# A nanobody against a fructose-specific IIB component

## The starting interface

We began with a 115-residue nanobody that rested all three of its CDR loops against the fructose-specific IIB component of a Lactobacillaceae phosphotransferase system.

The target sequence: MEVNVPAKTRDDVLHYLANMAVKDGLATDADAIFKKYVAREEEGSTGMEKGIAIPHAQDETIKRSAMLILHLAQPVEWKTFDGKPVNAVISFLIPEHDSGSHLKYLSNTAKLLTHEDFVKSFQAAQTPDALYDLFNR

The starting nanobody: QVQLQESGGGLVQPGGSLRLSCAASGSIENIIYMGWYRQPPGKQREWVATILVSGKTFYADSVKGRFAISRDNAKNTVYLQMNDLKPEDTAVYYCNAWTIAGTSWGQGTQVTVSS

Predicted starting complex, target first:
Amino acid sequence: MEVNVPAKTRDDVLHYLANMAVKDGLATDADAIFKKYVAREEEGSTGMEKGIAIPHAQDETIKRSAMLILHLAQPVEWKTFDGKPVNAVISFLIPEHDSGSHLKYLSNTAKLLTHEDFVKSFQAAQTPDALYDLFNR
Amino acid sequence: QVQLQESGGGLVQPGGSLRLSCAASGSIENIIYMGWYRQPPGKQREWVATILVSGKTFYADSVKGRFAISRDNAKNTVYLQMNDLKPEDTAVYYCNAWTIAGTSWGQGTQVTVSS
């Protein structure tokens, strides 16, 4: 989980996530991950509401399912349901041949983000400990 | 995988109404939201409306107050009620379903608003 992430554009955010995935040992090819992020955004933007985006990628270079959380230093323009820019990112990494159980876990997590009370709590969580407590309650 | 089947399109006069339906099947428990897009003749596909699994709805400015999106969970079907239709609403209307694994699209249904 990272805070005050510097990024100016949506693609800057997606590059940051792809590089973070490789740096953290979750994936082996940052360019491949970035291209999958972009391809998924082009199928239908992952920008939600209240400054949240949920970009995700599925690729054979991803070693295991993971959730990456960023709080951005500045709002970034992104297609969203309410027209507001994105200030927080919850990203999912999915192995190419993932089982249904990992997909169900990630889907259930994403469903929490459709509820305003959870989104408000997520936006208020400004430390790694606060984020940990929110996702483990 | 989620499969989507649209219905309800047709020819209607200005000021008329239509209701589009989008039936979802397959791994429907993975759907985070469903929505409608449209592609007017000679133009790019544009967003119309979205309904989240929580029930919250969103609309493009061009359709607010005239269109209503709703969901019948028992039938796994999303509806787009279109009222006060105008010639500029003429388009192929596509349903989609968004999941973490990807987005599913229907085949499209034609709506033509003409006198």
């Amino acid at each position: 989980m990272e805070v005050n992430v510097p990024a100016k554009t949506r693609d800057d955010v997606l590059h940051y996530l792809a590089n973070m995935a490789v740096k953290d040992g979750l994936a082996t090819d940052a360019d491949a991950i970035f291209k999958k992020y972009v391809a998924r955004e082009e199928e239908g933007s992952t920008g939600m509401e209240k400054g949240i985006a949920i970009p995700h990628a599925q690729d054979e270079t991803i070693k295991r399912s993971a959730m990456l959380i960023l709080h951005l230093a500045q709002p970034v323009e992104w297609k969203t349901f309410d027209g507001k820019p994105v200030n927080a990112v919850i990203s999912f990494l999915i192995p190419e041949h993932d089982s249904g159980s990992h997909l169900k876990y990630l889907s259930n997590t994403a469903k929490l983000l459709t509820h305003e009370d959870f989104v408000k709590s997520f936006q208020a969580a400004q430390t790694p400990d606060a984020l940990y407590d929110l996702f483990n309650r | 995988q989620v499969q989507l089947q649209e219905s309800g399109g047709g020819l209607v006069q200005p000021g008329g109404s239509l209701r589009l339906s989008c039936a979802a099947s397959g791994s429907i428990e993975n759907i985070i939201y469903m929505g409608w897009y449209r592609q007017p003749p000679g133009k790019q596909r544009e967003w119309v409306a979205t309904i989240l699994v929580s029930g919250k709805t969103f609309y493009a400015d061009s359709v607010k107050g005239r269109f209503a999106i709703s969901r019948d969970n028992a039938k796994n079907t999303v509806y787009l009620q279109m009222n006060d239709l105008k010639p500029e609403d003429t388009a192929v209307y596509y349903c989609n379903a968004w999941t973490i694994a990807g987005t599913s699209w229907g085949q499209g249904t034609q709506v033509t608003v003409s006198s």

Residue numbers run sequentially along each chain and follow no antibody numbering scheme. Every structure here was computed, and every effect on binding was a judgment drawn from the predicted interface, with nothing measured.

CDR1 lay along a target helix, with binder I32 against S107, A110 and K111. Binder Y33, T50, L52 and F58 gathered around the target's F81, while binder K56 formed salt bridges with E49 and E116. From CDR3, W98 lay near the target's H56 and I100 reached into a hydrophobic patch.

A script chose the mutations. Each candidate was built on and compared with the baseline, the best design up to that point.

## The F81 loop and the hydrophobic patch

The first candidate changed I to T at position 32, L to Q at 52 and F to V at 58. I32 had leaned on the target's S107, A110 and K111, L52 on F81 and T114, and F58 on E49 and F81. The modelled interaction became much weaker, and the nanobody could no longer be placed reliably. Shrinking or adding polarity to these hydrophobic side chains probably cost too much buried surface, though we could not apportion the blame.

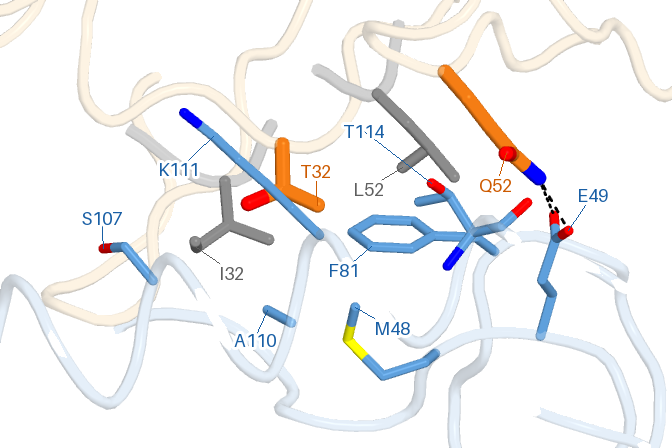
I32T and L52Q near target M48, E49, F81, S107, A110, K111 and T114, with old side chains gray, new ones orange and target residues blue. Here and below, any dashes link polar atoms that lie close in one sampled model; the text follows the consensus of the predictions, so the two can differ.

Next came I to Q at position 100, in CDR3. The isoleucine had nestled among the target's F92, I94, L103, L106 and A110, its backbone hydrogen-bonded to H56. This single mutation greatly weakened the modelled interaction and left the pose uncertain. An amide is costly to bury without hydrogen-bonding partners, which suggested that this patch needed a nonpolar occupant.

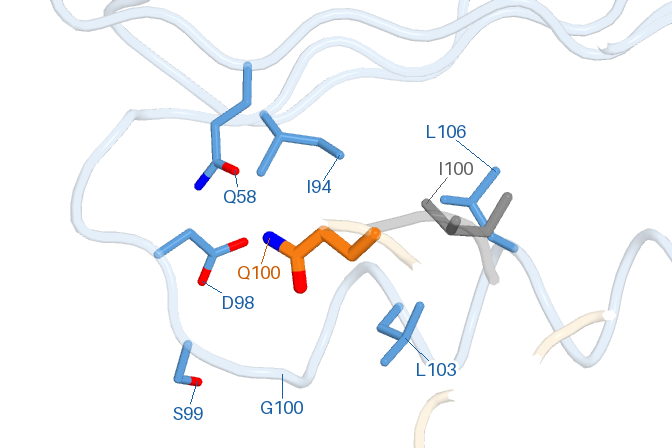
I100Q with target residues including I94, L103 and L106.

We then had Y to F at position 33, L to N at 52 and S to D at 54. Y33 and L52 had both touched the target's F81, and L52 also reached T114, whose backbone was hydrogen-bonded to S54. The modelled interaction came out weaker, with no dependable pose to inspect. Asparagine may have been a poor neighbour for F81, or aspartate unwelcome near the target's acidic E49 and E116.

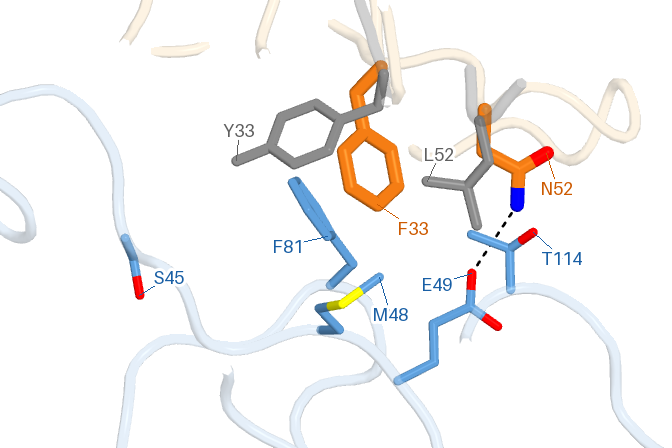
Y33F and L52N beside target S45, M48, E49, F81 and T114.

Another candidate replaced W with Q at position 98, where the large indole had pressed against the target's R40, T46, I54 and H56. Here the modelled interaction grew stronger. Q98 hydrogen-bonded to R40, the backbone of binder T99 bonded to H56, and binder N30 reached S107, although I32 and I100 gave up some contact with that helix. A slimmer, polar side chain apparently suited this partly polar spot and let the loop resettle. This became the baseline.

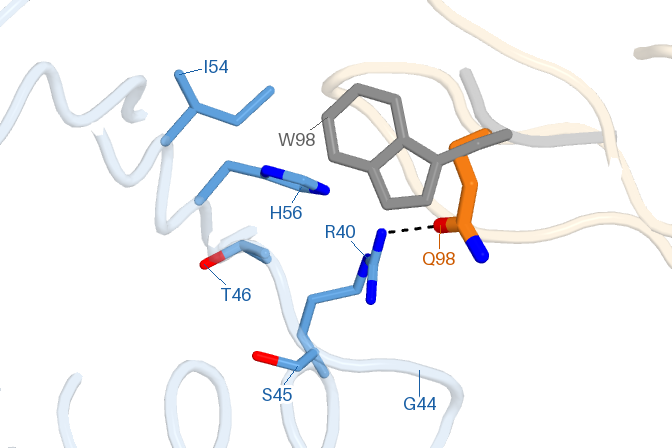
W98Q among target R40, G44, S45, T46, I54 and H56.

## CDR1 and the flanking residues

On that baseline, a candidate combined I to Y at position 31, Y to F at 33 and T to E at 103. I31 had only grazed the target's K111, Y33 had touched F81 and hydrogen-bonded to the S45 backbone, and T103 had rested against E43. The result was a far weaker modelled interaction, with no trustworthy placement. Repulsion between the new glutamate and the target's E43 was one plausible cause, but the other mutations could also have contributed.

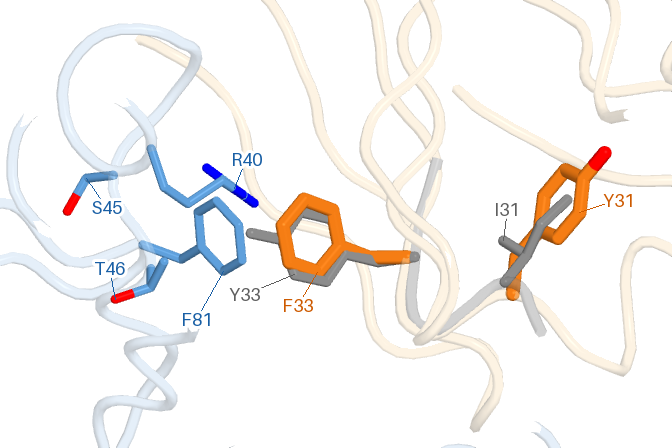
Y33F and I31Y laid onto the earlier design's pose, with target R40, S45, T46 and F81.

The next set was Y to S at position 33, S to N at 54 and F to R at 58. Both aromatic rings had flanked the target's F81, with F58 also touching E49, and S54 had sat against T114 and H115. Again the modelled interaction weakened sharply. S33 made no consistent contact, and binder W47 came away from F81. N54 kept the bond to the T114 backbone, and R58 touched F81 and D82 while bonding to the F81 backbone. That new bond probably could not make up for dismantling the aromatic cluster.

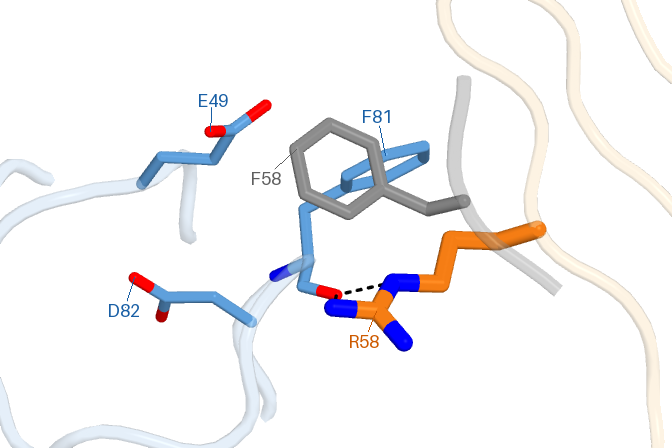
F58R next to target E49, F81 and D82.

Then came E to D at position 29, N to I at 30 and T to L at 103. E29 had made a backbone hydrogen bond to the target's K111, N30 had touched S107, and T103 had touched E43. Together these strengthened the modelled interaction. D29 kept the backbone bond and added a salt bridge to K104, I30 met the target's L103 and S107, and the binder's own L103 lay along R40 and E43. Elsewhere, binder Y33 traded its S45 bond for contact with M48, Q98 bonded to H56, and L52 left M48 and F81. Charge pairing and extra nonpolar contact might each have helped, and all three mutations entered the baseline.

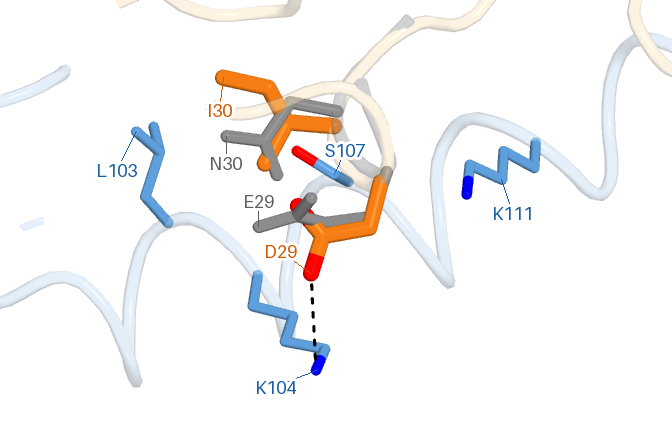
N30I and E29D with target L103, K104, S107 and K111.

## CDR2 and the surface around E49

One candidate simply changed F to Y at position 58, whose ring had rested on the target's E49 and F81. The modelled interaction was weaker. Yet the tyrosine kept both contacts and added a hydrogen bond to E49, so the contacts did not explain the loss. Perhaps the bond failed to repay the cost of pulling water off the hydroxyl and carboxylate.

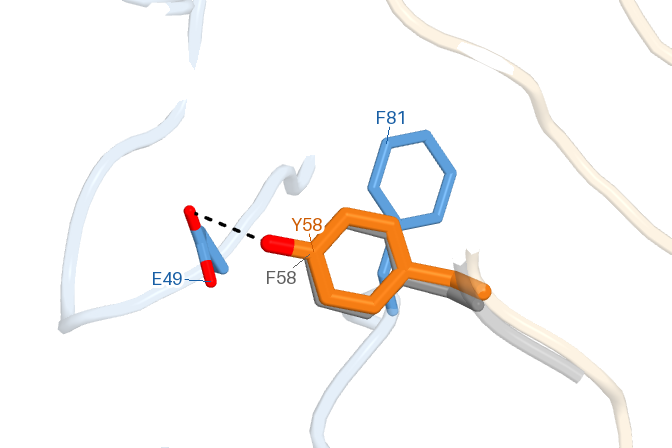
F58Y beside target E49 and F81.

Within CDR2, we next saw V to I at position 53, S to D at 54 and K to T at 56. V53 had touched the target's K111 and T114, S54 had bonded to the T114 backbone, and K56 had paired with E49 and E116 despite the nearby K50. The modelled interaction fell off steeply, and the pose became unreliable. Removing a positive charge and adding a negative one beside two target glutamates was a likely cause.

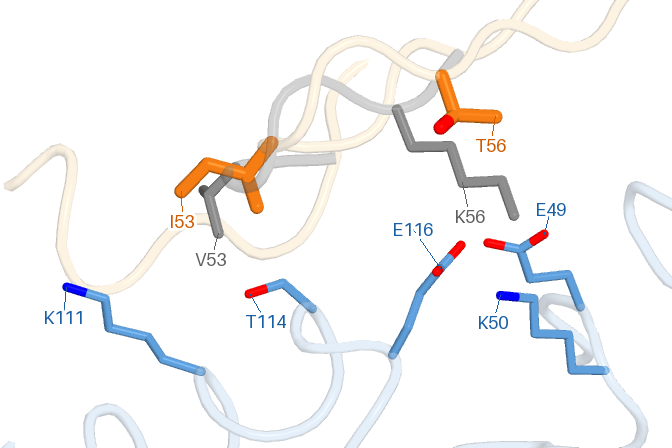
K56T and V53I near target E49, K50, K111, T114 and E116.

Another candidate spanned the three loops, with I to R at position 31, L to T at 52 and G to I at 102. I31 had just brushed the target's K111, L52 had leaned on T114, and G102 had skimmed R40 and H56. These left the modelled interaction much weaker. The nanobody shifted, and none of the new side chains made substantial contact. Binder Y33 gained a bond to E49, but D29 lost its hold on K104 and K111. Bulk in place of glycine or a shorter residue at 52 may have disturbed the seating.

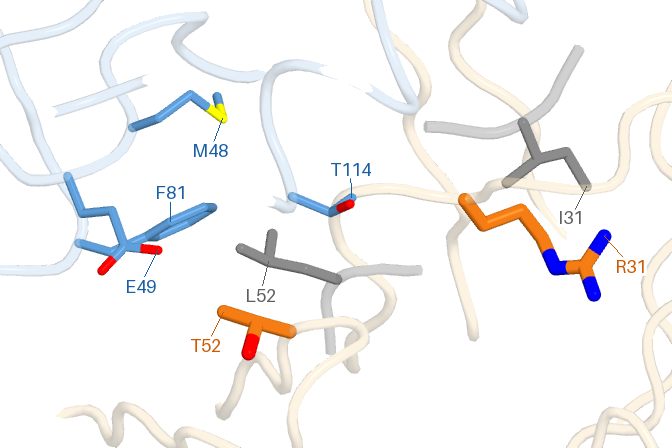
L52T and I31R with target M48, E49, F81 and T114.

After that came Y to F at position 33, T to K at 50 and L to F at 103. Y33 had touched the target's M48 and F81, T50 had touched F81, and binder L103 had lain against R40 and E43. A much weaker modelled interaction followed, without a credible pose. A long, charged lysine probably fitted badly in the cluster around F81, though it was never tested alone.

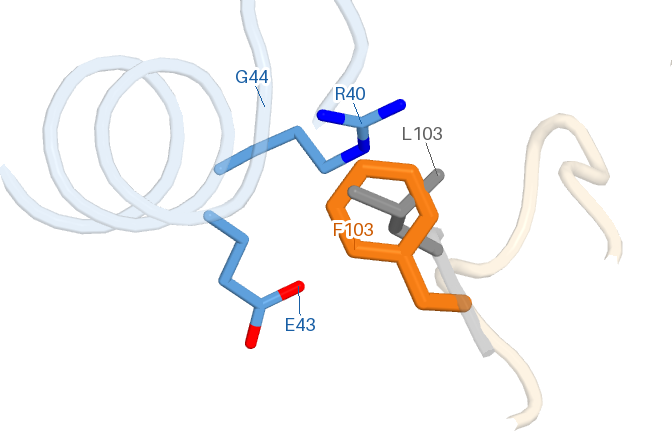
Binder L103F beside target R40, E43 and G44.

The next candidate changed only S to Y at position 54, where the serine had touched the target's T114 and bonded to its backbone. This weakened the modelled interaction. The tyrosine spread over T114, H115 and E116 and hydrogen-bonded to E49, while binder I30 and I32 found new contacts. However, the bond to the T114 backbone vanished, as did D29's links to K104 and K111. Accommodating the ring seemed to cost more than it returned in this setting.

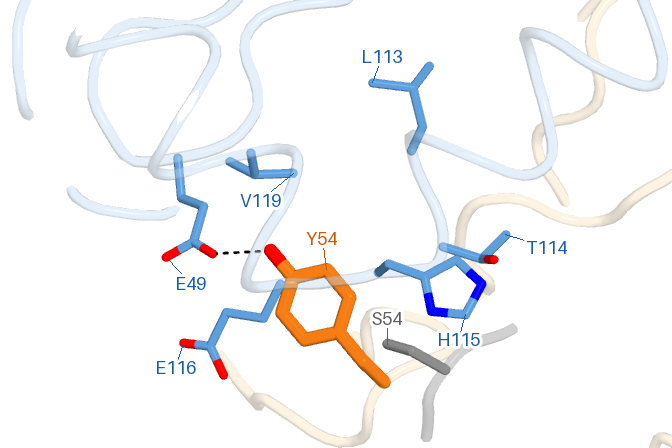
S54Y with target E49, L113, T114, H115, E116 and V119.

At position 58, F to T replaced the ring that had bridged the target's E49 and F81. Once more the modelled interaction lost strength. Threonine still touched F81 but no longer reached E49, and binder I100 lost contact with S107, although the backbone of binder G102 gained a bond to H56. The short side chain presumably covered too little of this surface.

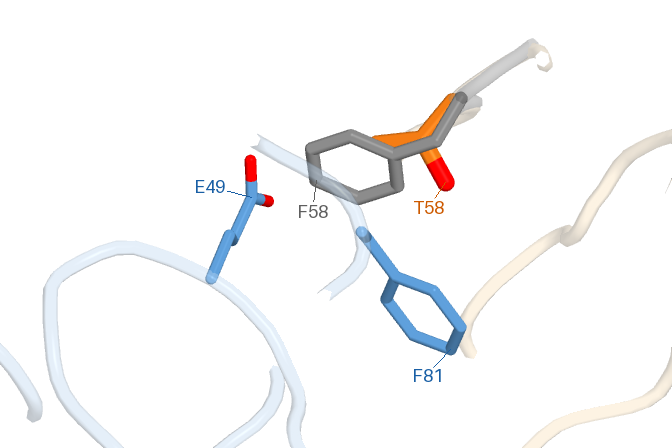
F58T next to target E49 and F81.

## The T114 region and the tip of CDR3

A further candidate carried S to N at position 54, A to V at 101 and G to D at 102. S54 had bonded to the target's T114 backbone, while A101 had only lightly touched H56, Q58, I94 and L103, and G102 had grazed R40 and H56. The modelled interaction ended up weaker. N54 preserved the bond and V101 met the target's L103, but D102 added little. Binder V53 lost K111 and I100 lost I94, so the larger residues may have nudged the loop in its patch.

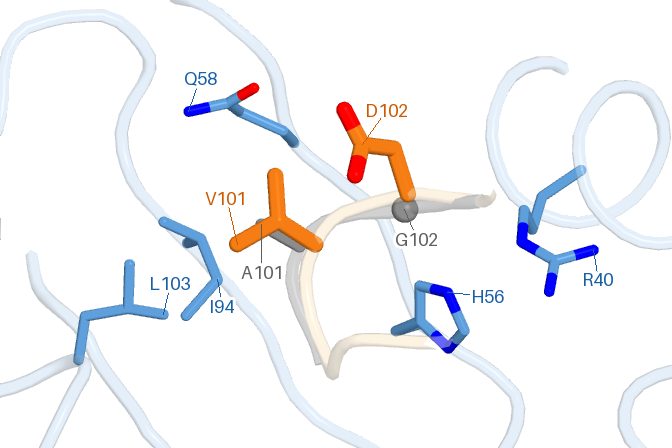
A101V and G102D near target R40, H56, Q58, I94 and L103.

We then came to V to S at position 53, S to Y at 54 and I to P at 100. V53 had touched the target's K111 and T114, S54 had bonded to the T114 backbone, and I100 had sat among F92, I94, L103, L106 and S107. With this combination the modelled interaction gained strength, and the candidate became the baseline.

S53 stayed against T114, and Y54 bonded to E49 while covering T114, H115, E116 and V119. P100 touched F92, L106, S107 and A110 and made a backbone hydrogen bond to H56. Binder D29 again left K104 and K111, this time bonding to S107. Since Y54 alone had weakened the modelled interaction, the gain appeared to need one or both of the other mutations. Serine may have made room for the ring, or proline may have stiffened CDR3 while keeping its tip nonpolar.

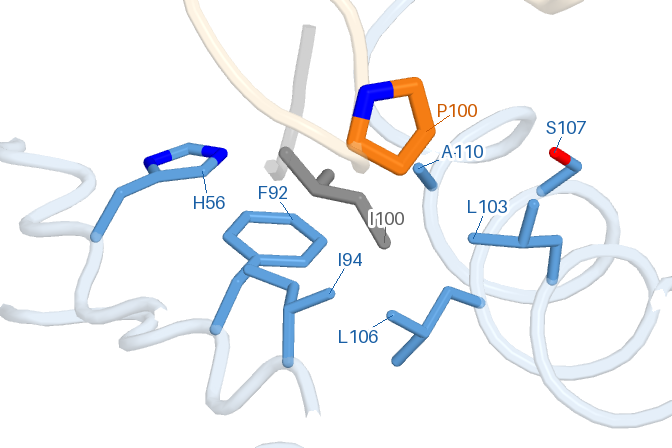
I100P with target H56, F92, I94, L103, L106, S107 and A110.

## The whole interface

That candidate was the best overall: QVQLQESGGGLVQPGGSLRLSCAASGSIDIIIYMGWYRQPPGKQREWVATILSYGKTFYADSVKGRFAISRDNAKNTVYLQMNDLKPEDTAVYYCNAQTPAGLSWGQGTQVTVSS

It carried E to D at position 29, N to I at 30, V to S at 53, S to Y at 54, W to Q at 98, I to P at 100 and T to L at 103. Its modelled interaction was far stronger than that of the starting design, although confidence in the predicted interface was only moderate.

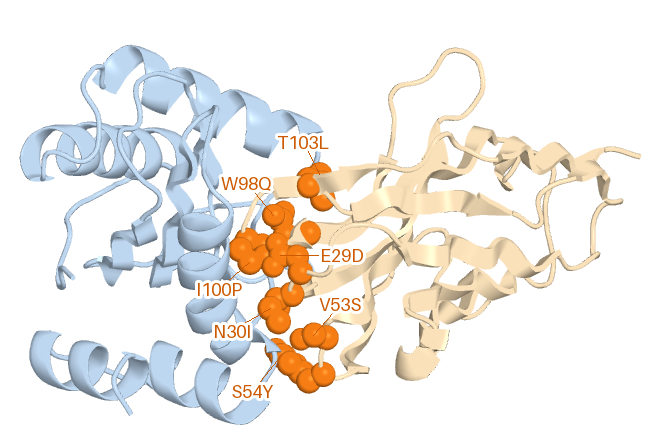
The final complex, with the target pale blue, the binder pale orange and the side chains that differ from the start shown as orange spheres.

So what did this target want? The predictions favored a nonpolar residue at binder position 100, facing the target's F92 and L106, and glutamine over tryptophan at 98, bonding to R40 and H56. Around the target's F81, they favored keeping binder Y33, T50, L52 and especially F58, where both tyrosine and threonine did worse. Binder K56 supplied a positive charge beside the target's E49. D29, I30 and L103 were favored as a group, and Y54 only in company with S53 and P100.

The predictions argued against an amide at position 100 and, less firmly because the mutations came in groups, against thinning the cluster around F81, replacing G102, or placing acids at 54 or 103 near the target's glutamates.